Mutations in a nanobody directed at a DUF4145 domain-containing protein

The target is a DUF4145 domain-containing protein from Pseudomonadota.

Target sequence: MSLKPFDSLLEPDPRFADLYVIEQDVARRMTLRDHHAGIVDVGLKGAAPVEVQKAFDRARSIMLYAFFDYDLFVVGEIQAFGAFELALKFRLSGHGGDARGTLRNLVDRARKTGALPPMVEGSMLMADPVEALIALRNGLSHGSAEIHSPGMALKILAACADWIYLLFPSRPE

Starting nanobody, numbered sequentially rather than by an antibody scheme: EVQLVESGGGLVQAGESLRLSCAASGSISSLSVDGWYRQPPGKQREGVAAIVFGDKTDYAESVKGRFAISKANAKNTVYLQMNSLRPEDTAVYYCKVSQRPTEYWGQGTQVTVSS

Co-folded model of the target and the binder:
């Protein structure tokens, strides 16, 4: 796909024309307002550091503007995984988020400390929820030609939010 | 709390098909990672198929091309379609639903494949 012409920058990506919502048993086309509402519903709860909150909100912003350029969904997914990785770094640090390592290293350490649940034993990596996220992230990083649906992209965003919440739940007041 | 009930097992001849169902008593998250495991006689339980967020699937090498996992969100049900069954597919089949932070397991359904 070439760069969008100036005159079409604010037009929905044509691939959104095939997206519908069910409203009172009637199908209608999805609008920007519907898309925005779905993204607003996927916010961080709990007490994650502000740096993690900002990283996650960048992912949400990217996915919002994917309404105009569908290929931005994959960039939003990459940013969502980045926010999760940053959350792991903060959770594993005793002194301000300076933990180091790859996503694989961070997850393995988090499981050992109990910050993440232990791995489900089996021959299939995608059967464990955290391993499924790592596998999806690795597919994006290795240049897979696969493009996730908007529904799948938003589920990845929401899953990242859920795991960040586990790392930083709400504080007792 | 979610309770899982497997059904659809039984005795079949090699080459035949079965469809296993895993019905949940409660709501399953759209973010669940669901799967089927099996325990052959005298062996450890092994993963067979997984479906992530009701979308991406993964399979054990021994069942690729023969088995298909799917999920009906409106029915809170996970399926395993097993085609071209072989005697080595004989096992107790278990459904698993993983939704943070909890994993739910069914009680198992027996599948026996005779030559």
């Amino acid at each position: 796909m070439s760069l969008k012409p100036f005159d079409s920058l604010l037009e929905p990506d044509p691939r959104f024309a095939d997206l519908y919502v069910i409203e009172q048993d009637v199908a209608r086309r999805m609008t920007l307002r519907d898309h925005h509402a779905g993204i607003v519903d996927v916010g961080l709860k709990g007490a994650a550091p502000v740096e993690v909150q900002k990283a996650f909100d960048r992912a949400r912003s990217i996915m919002l503007y994917a309404f105009f350029d569908y290929d931005l969904f994959v960039v939003g997914e990459i940013q969502a995984f980045g926010a999760f990785e940053l959350a792991l770094k903060f959770r594993l640090s005793g002194h301000g988020g300076d933990a180091r390592g790859t996503l694989r290293n961070l997850v393995d350490r988090a499981r050992k400390t109990g910050a993440l649940p232990p791995m489900v034993e089996g021959s299939m990596l995608m059967a464990d929820p955290v391993e499924a996220l790592i596998a999806l992230r690795n597919g994006l990083s290795h240049g897979s030609a696969e493009i996730h649906s908007p529904g799948m992209a938003l589920k990845i965003l929401a899953a990242c939010a859920d795991w960040i919440y586990l790392l930083f739940p709400s504080r007792p007041e | 709390e979610v309770q899982l009930v497997e059904s659809g097992g039984g005795l079949v001849q090699a080459g035949e098909s079965l469809r296993l169902s895993c019905a949940a008593s409660g709501s399953i998250s759209s973010l669940s990672v669901d799967g089927w495991y099996r325990q052959p006689p005298g062996k450890q339980r092994e993963g067979v198929a997984a479906i992530v967020f009701g979308d991406k699937t993964d399979y054990a090498e021994s069942v690729k091309g023969r088995f298909a996992i799917s999920k009906a969100n409106a029915k809170n049900t996970v399926y395993l379609q097993m085609n071209s069954l072989r005697p080595e597919d004989t096992a107790v089949y278990y459904c698993k639903v993983s939704q943070r932070p909890t994993e739910y397991w069914g009680q198992g359904t027996q599948v026996t494949v005779s030559s």

Every structure described here, and every gain, loss or lack of change, is computed rather than measured.

1. The starting nanobody, as first template, receives Asp58 to Met in CDR2, with Lys96 to Trp and Arg100 to Met in CDR3. On the target, Asp58 touches Met124 and Met126, Lys96 hydrogen-bonds to the Ala127 backbone, and Arg100 bonds to the Asp162 backbone beside Trp163 and Leu166. The mutant is predicted to bind far more weakly. No reliable pose emerges; losing both hydrogen-bonding side chains may contribute.

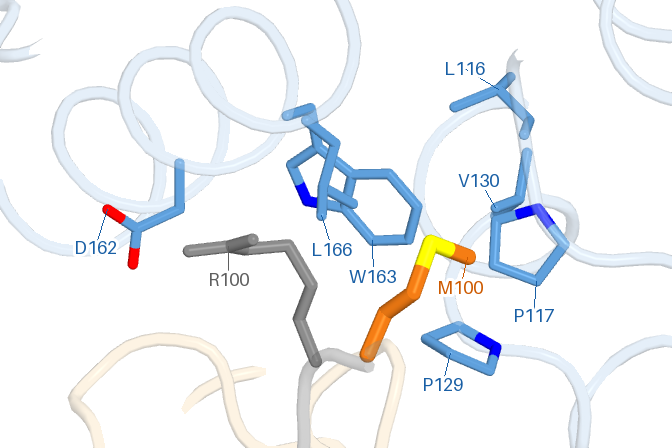
Arg100 to Met near target Asp162, Trp163 and Leu166, with the old side chain gray, the new one orange and target residues blue. Throughout, dashed lines are the polar contacts of just the one model drawn; the text counts only contacts that most of the models share.

2. Ser30 to Gly in CDR1 joins Ser98 to Tyr and Arg100 to Gly in CDR3. Ser30 grazes target Lys155, Ser98 meets target Pro129, and Arg100 lies against target Asp162, Trp163 and Leu166. This mutant outperforms the template in silico and replaces it. The pose shifts: Tyr98 adds target Val120, and binder Leu31 gains target Met152 and Ile156. The glycines may let the loops settle differently.

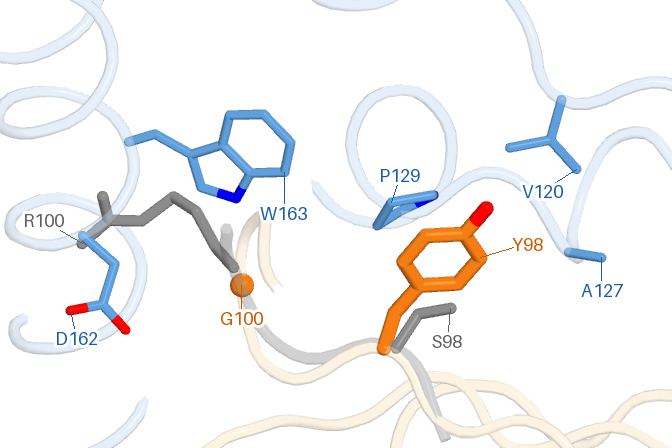
Arg100 to Gly and Ser98 to Tyr near target Val120, Pro129 and Asp162, with the old binder superposed on the new pose.

3. Ser29 to Leu in CDR1 accompanies Phe53 to Asp and Asp58 to Leu in CDR2. On the target, Ser29 brushes Lys155, Phe53 rests on Ala132 and Leu136, and Asp58 meets Met124. Together they are expected to hurt severely. The binder cannot be placed with confidence, perhaps because a carboxylate suits the nonpolar helix face poorly.

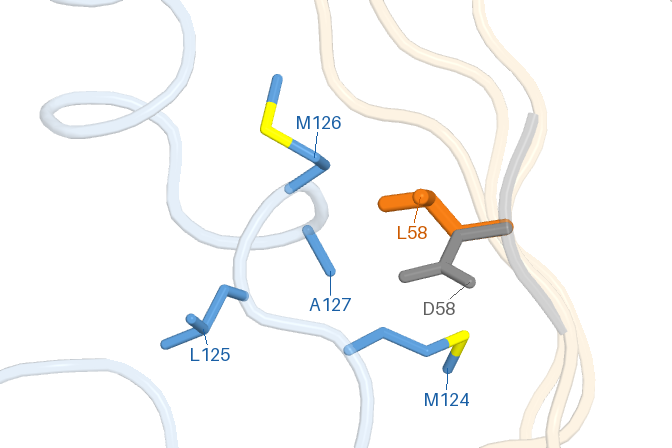
Asp58 to Leu near target Met124 and Met126, with the mutant superposed on the template's pose.

4. Leu31 to Trp, Asp58 to Phe and Tyr98 to Trp span all three CDRs. Leu31 contacts target Met152, Lys155 and Ile156, Asp58 target Met124, and Tyr98 target Val120 and Pro129. Predicted binding is much weaker. Trp98 keeps the same partners and Phe58 moves to target Met126, but Trp31 only skims target Lys155, suggesting that its ring does not fit where leucine sits.

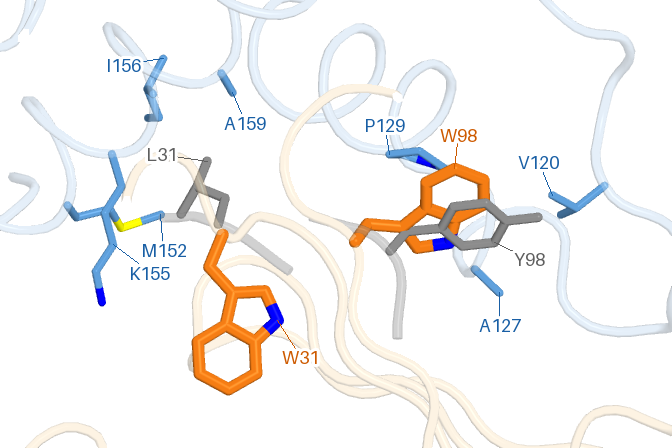
Tyr98 to Trp and Leu31 to Trp, with target Val120, Pro129, Met152 and Lys155.

5. Leu31 to Ile is combined with Gly100 to Arg and Pro101 to Tyr in CDR3. Leu31 lies on the target helix around Lys155, Gly100 makes only glancing contacts, and Pro101 sits against target Asp162, Trp163 and Leu166. The mutant performs about equally in silico and is not retained. In a shifted pose, Arg100 forms a salt bridge with target Asp162 and Tyr101 hydrogen-bonds to that residue's backbone, gains possibly offset by the reduced packing of Ile31.

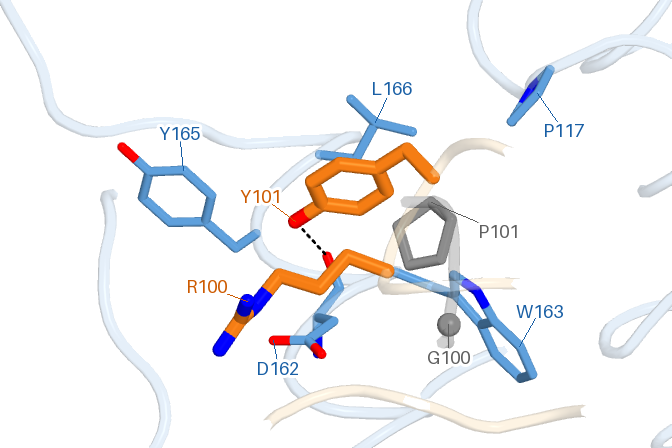
Pro101 to Tyr and Gly100 to Arg beside target Asp162, Trp163 and Leu166.

6. This mutant carries Phe53 to Ser, Tyr59 to Ile and Pro101 to Val. Phe53 covers target Ala132 and Leu136, Tyr59 in CDR2 grazes target Met124, and Pro101 meets target Asp162, Trp163 and Leu166. It underperforms badly in silico. Val101 keeps proline's partners, while the pose shifts and Ser53 touches target Met152. Serine may be too small and polar to replace the ring.

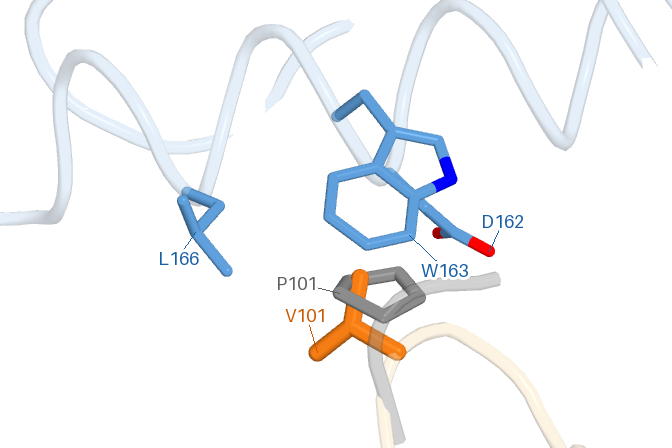
Pro101 to Val beside target Asp162, Trp163 and Leu166.

7. Within CDR2, Ala50 to Asn, Phe53 to Leu and Asp58 to Ser alter residues touching, respectively, target Ala127, the Ala132 and Leu136 pair, and Met124. Far weaker binding is predicted. Without a dependable pose, contacts cannot show which mutation is responsible.

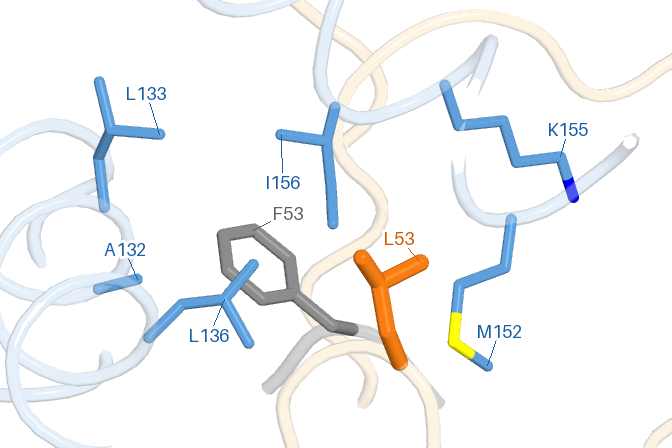
Phe53 to Leu among target Ala132, Leu136, Met152 and Ile156.

8. Lys96 to Trp alone changes a CDR3 residue that has no steady target contact in this template. The mutation is expected to hurt greatly. Trp96 reaches target Ala127, while binder Asp55 comes near the like-charged target Glu146. Repulsion or poorly accommodated bulk may outweigh the added contact, and this mutation may also have harmed mutant 1.

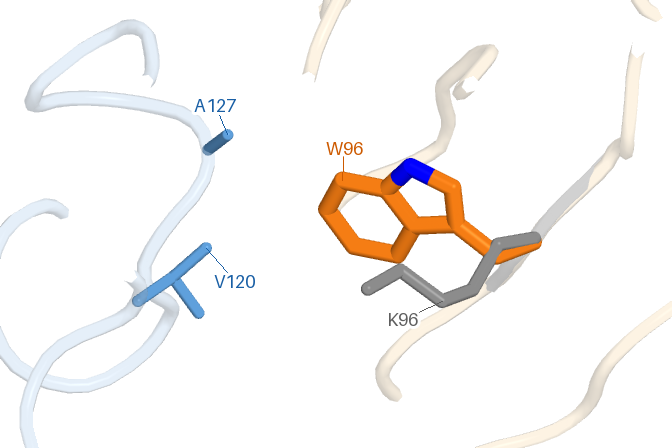
Lys96 to Trp near target Val120 and Ala127.

9. Ser29 to Trp, Val52 to Met and Pro101 to Tyr come together. Ser29 brushes target Lys155, Val52 in CDR2 contacts target Met126 and Ala132, and Pro101 lies on the target helix around Trp163. In silico, the mutant falls far below the template. Its pose is uncertain, but since mutant 5 tolerates Tyr101, the larger residues at 29 and 52 are plausible causes.

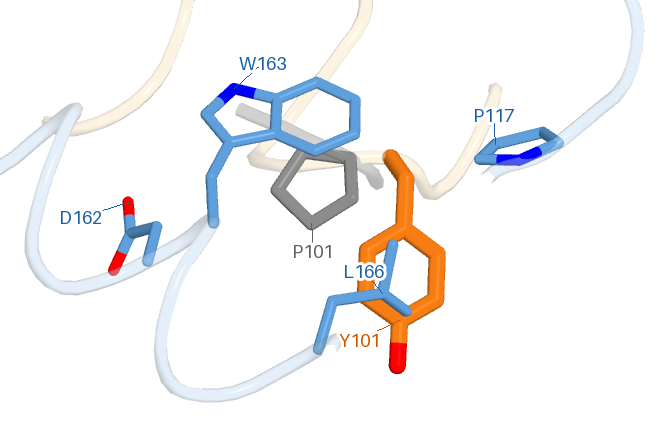
Pro101 to Tyr near target Asp162, Trp163 and Leu166, with the mutant superposed on the template's pose.

10. The mutations are Leu31 to Ile, Asp58 to Arg and Pro101 to Ala, whose original residues lie against the target around Lys155, Met124 and Trp163, respectively. The combination is predicted to bind much more weakly. As the pose shifts, Ile31 makes a backbone hydrogen bond with target Lys155, Arg58 meets target Met126, and Ala101 retains only target Trp163. Thinner CDR3 packing may contribute, as may binder Val52 losing target Met126.

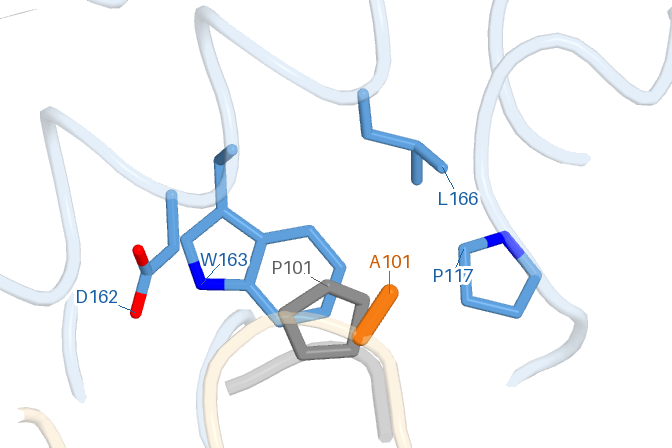
Pro101 to Ala with target Asp162, Trp163 and Leu166.

11. Pro101 to Leu alone replaces the ring lying against target Asp162, Trp163 and Leu166. A large loss of binding is expected. Leu101 spreads onto target Pro117, Pro129 and Val130, while binder Leu31 cedes target Met152, Lys155 and Ile156 to binder Phe53. Proline may support a loop shape that extra nonpolar contact cannot replace; the polar bonds of mutant 5 could have compensated there.

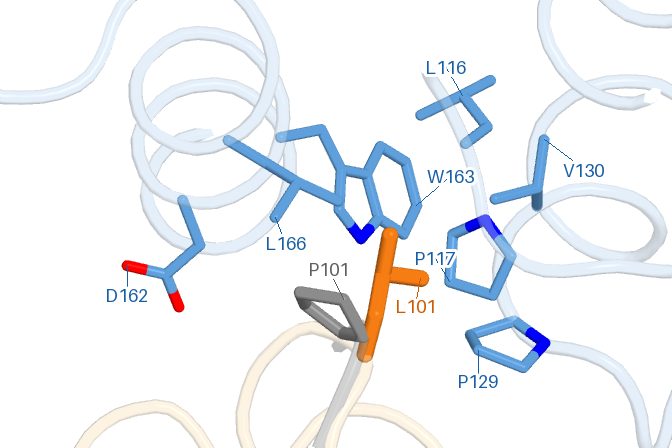
Pro101 to Leu among target Pro117, Pro129, Val130 and Trp163.

12. Tyr98 to Ser restores the starting residue where tyrosine touches target Val120 and Pro129. The mutant is predicted to bind more tightly and becomes the template. Ser98 keeps only target Pro129, so contacts do not explain the gain. The advantage over the starting nanobody now rests on Gly30, Gly100 or both.

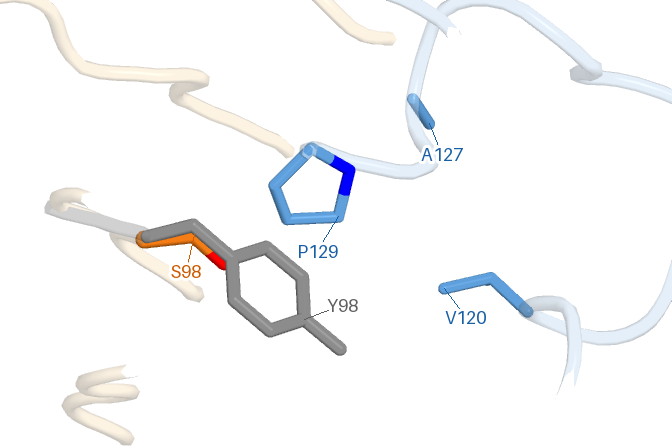
Tyr98 to Ser near target Val120, Ala127 and Pro129.

13. Ser32 to Val in CDR1 joins Val52 to Thr and Phe53 to Leu. Ser32 has no stable partner, Val52 touches target Met126, and Phe53 contacts target Ala132, Leu133 and Leu136. The set is expected to help and is carried forward. On the target, Val32 now meets Leu136, Thr52 spans Met126 and Ala132, and Leu53 links Leu136 with Met152, Lys155 and Ile156, which binder Leu31 releases. Aliphatic side chains may fit these helices better, although no mutation is isolated.

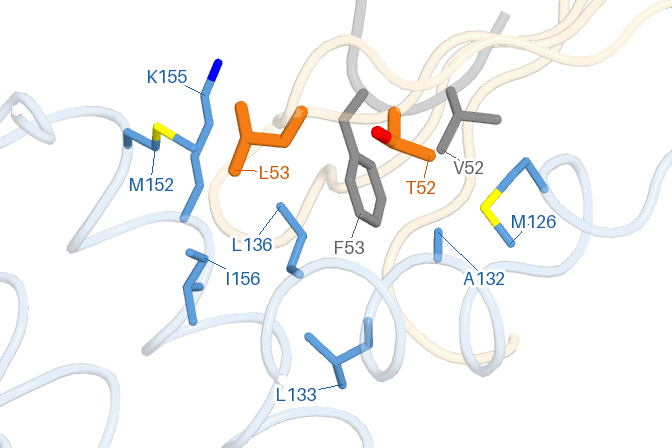
Phe53 to Leu and Val52 to Thr, with target Met126, Ala132, Leu136 and Ile156.

14. Ser29 to Ala, Gly30 to Pro and Pro101 to Lys follow. Ser29 and Gly30 skim the target helix around Ala158, and Pro101 rests on target Trp163 and Leu166. The mutant strongly underperforms in silico. Pro30 contacts target Lys155 and Ala158, and Lys101 adds a backbone hydrogen bond with target Asp162, but binder Val32 and Val33 lose target Leu136 and Ala132, respectively. Adding one proline and removing another may distort the loops.

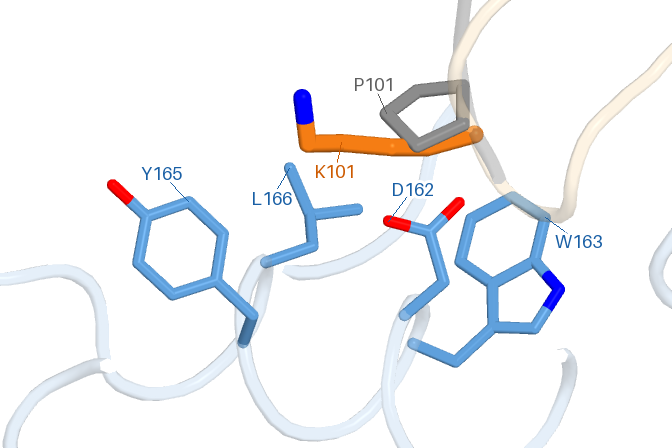
Pro101 to Lys beside target Asp162, Trp163 and Leu166.

15. Leu53 to Tyr changes only the residue linking target Leu136 with Met152, Lys155 and Ile156. Weaker binding is predicted. Tyr53 lies on target Ala132, Leu133 and Leu136, as phenylalanine does in mutant 12, and binder Val32 and Val33 lose their contacts with target Leu136 and Ala132. The ring seems to compete with its neighbors, whereas leucine complements them.

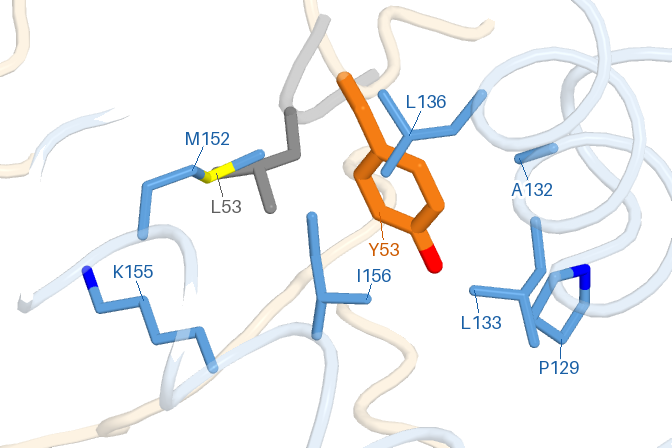
Leu53 to Tyr among target Ala132, Leu133, Leu136 and Met152.

16. Leu31 to Met alters a CDR1 residue that now only grazes target Lys155. Predicted binding is essentially unchanged, and the template stays. Met31 makes the same marginal contact, suggesting that the position has become peripheral.

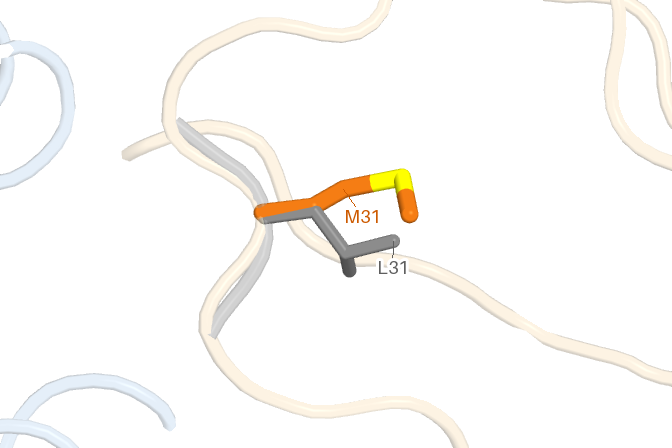
Leu31 to Met, with no target residue near enough to draw.

The best design is mutant 13, which is predicted to bind far more tightly than the starting nanobody, with a confidently modelled interface. It carries Ser30 to Gly, Ser32 to Val, Val52 to Thr, Phe53 to Leu and Arg100 to Gly.

Final sequence: EVQLVESGGGLVQAGESLRLSCAASGSISGLVVDGWYRQPPGKQREGVAAITLGDKTDYAESVKGRFAISKANAKNTVYLQMNSLRPEDTAVYYCKVSQGPTEYWGQGTQVTVSS

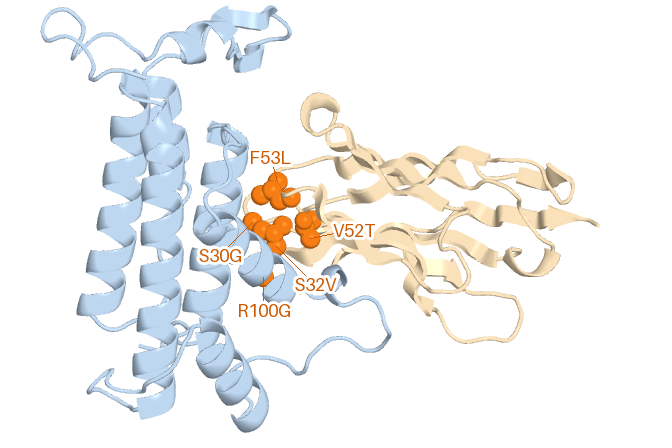
The final complex, with the target pale blue, the binder pale orange and side chains that differ from the start as orange spheres.

Against this target, the predictions favor compact side chains on a largely nonpolar, helical surface. Binder Leu53 bridges the target helices bearing Leu136 and Ile156, while Val32, Val33, Ala50 and Thr52 together cover target Met126, Ala127, Pro129, Ala132 and Leu136. Binder Asp58 hydrogen-bonds to the backbone of target Leu125 and Met126; every mutant replacing it fares poorly, though always with other mutations present. In CDR3, the predictions favor a small Ser98 against target Pro129 and Pro101 against target Trp163 and Leu166. Glycines at binder positions 30 and 100 are favored as a pair. They disfavor tryptophan at 96, tyrosine at 53 or 98, and leucine at 101, even where the larger side chain reaches new parts of the target.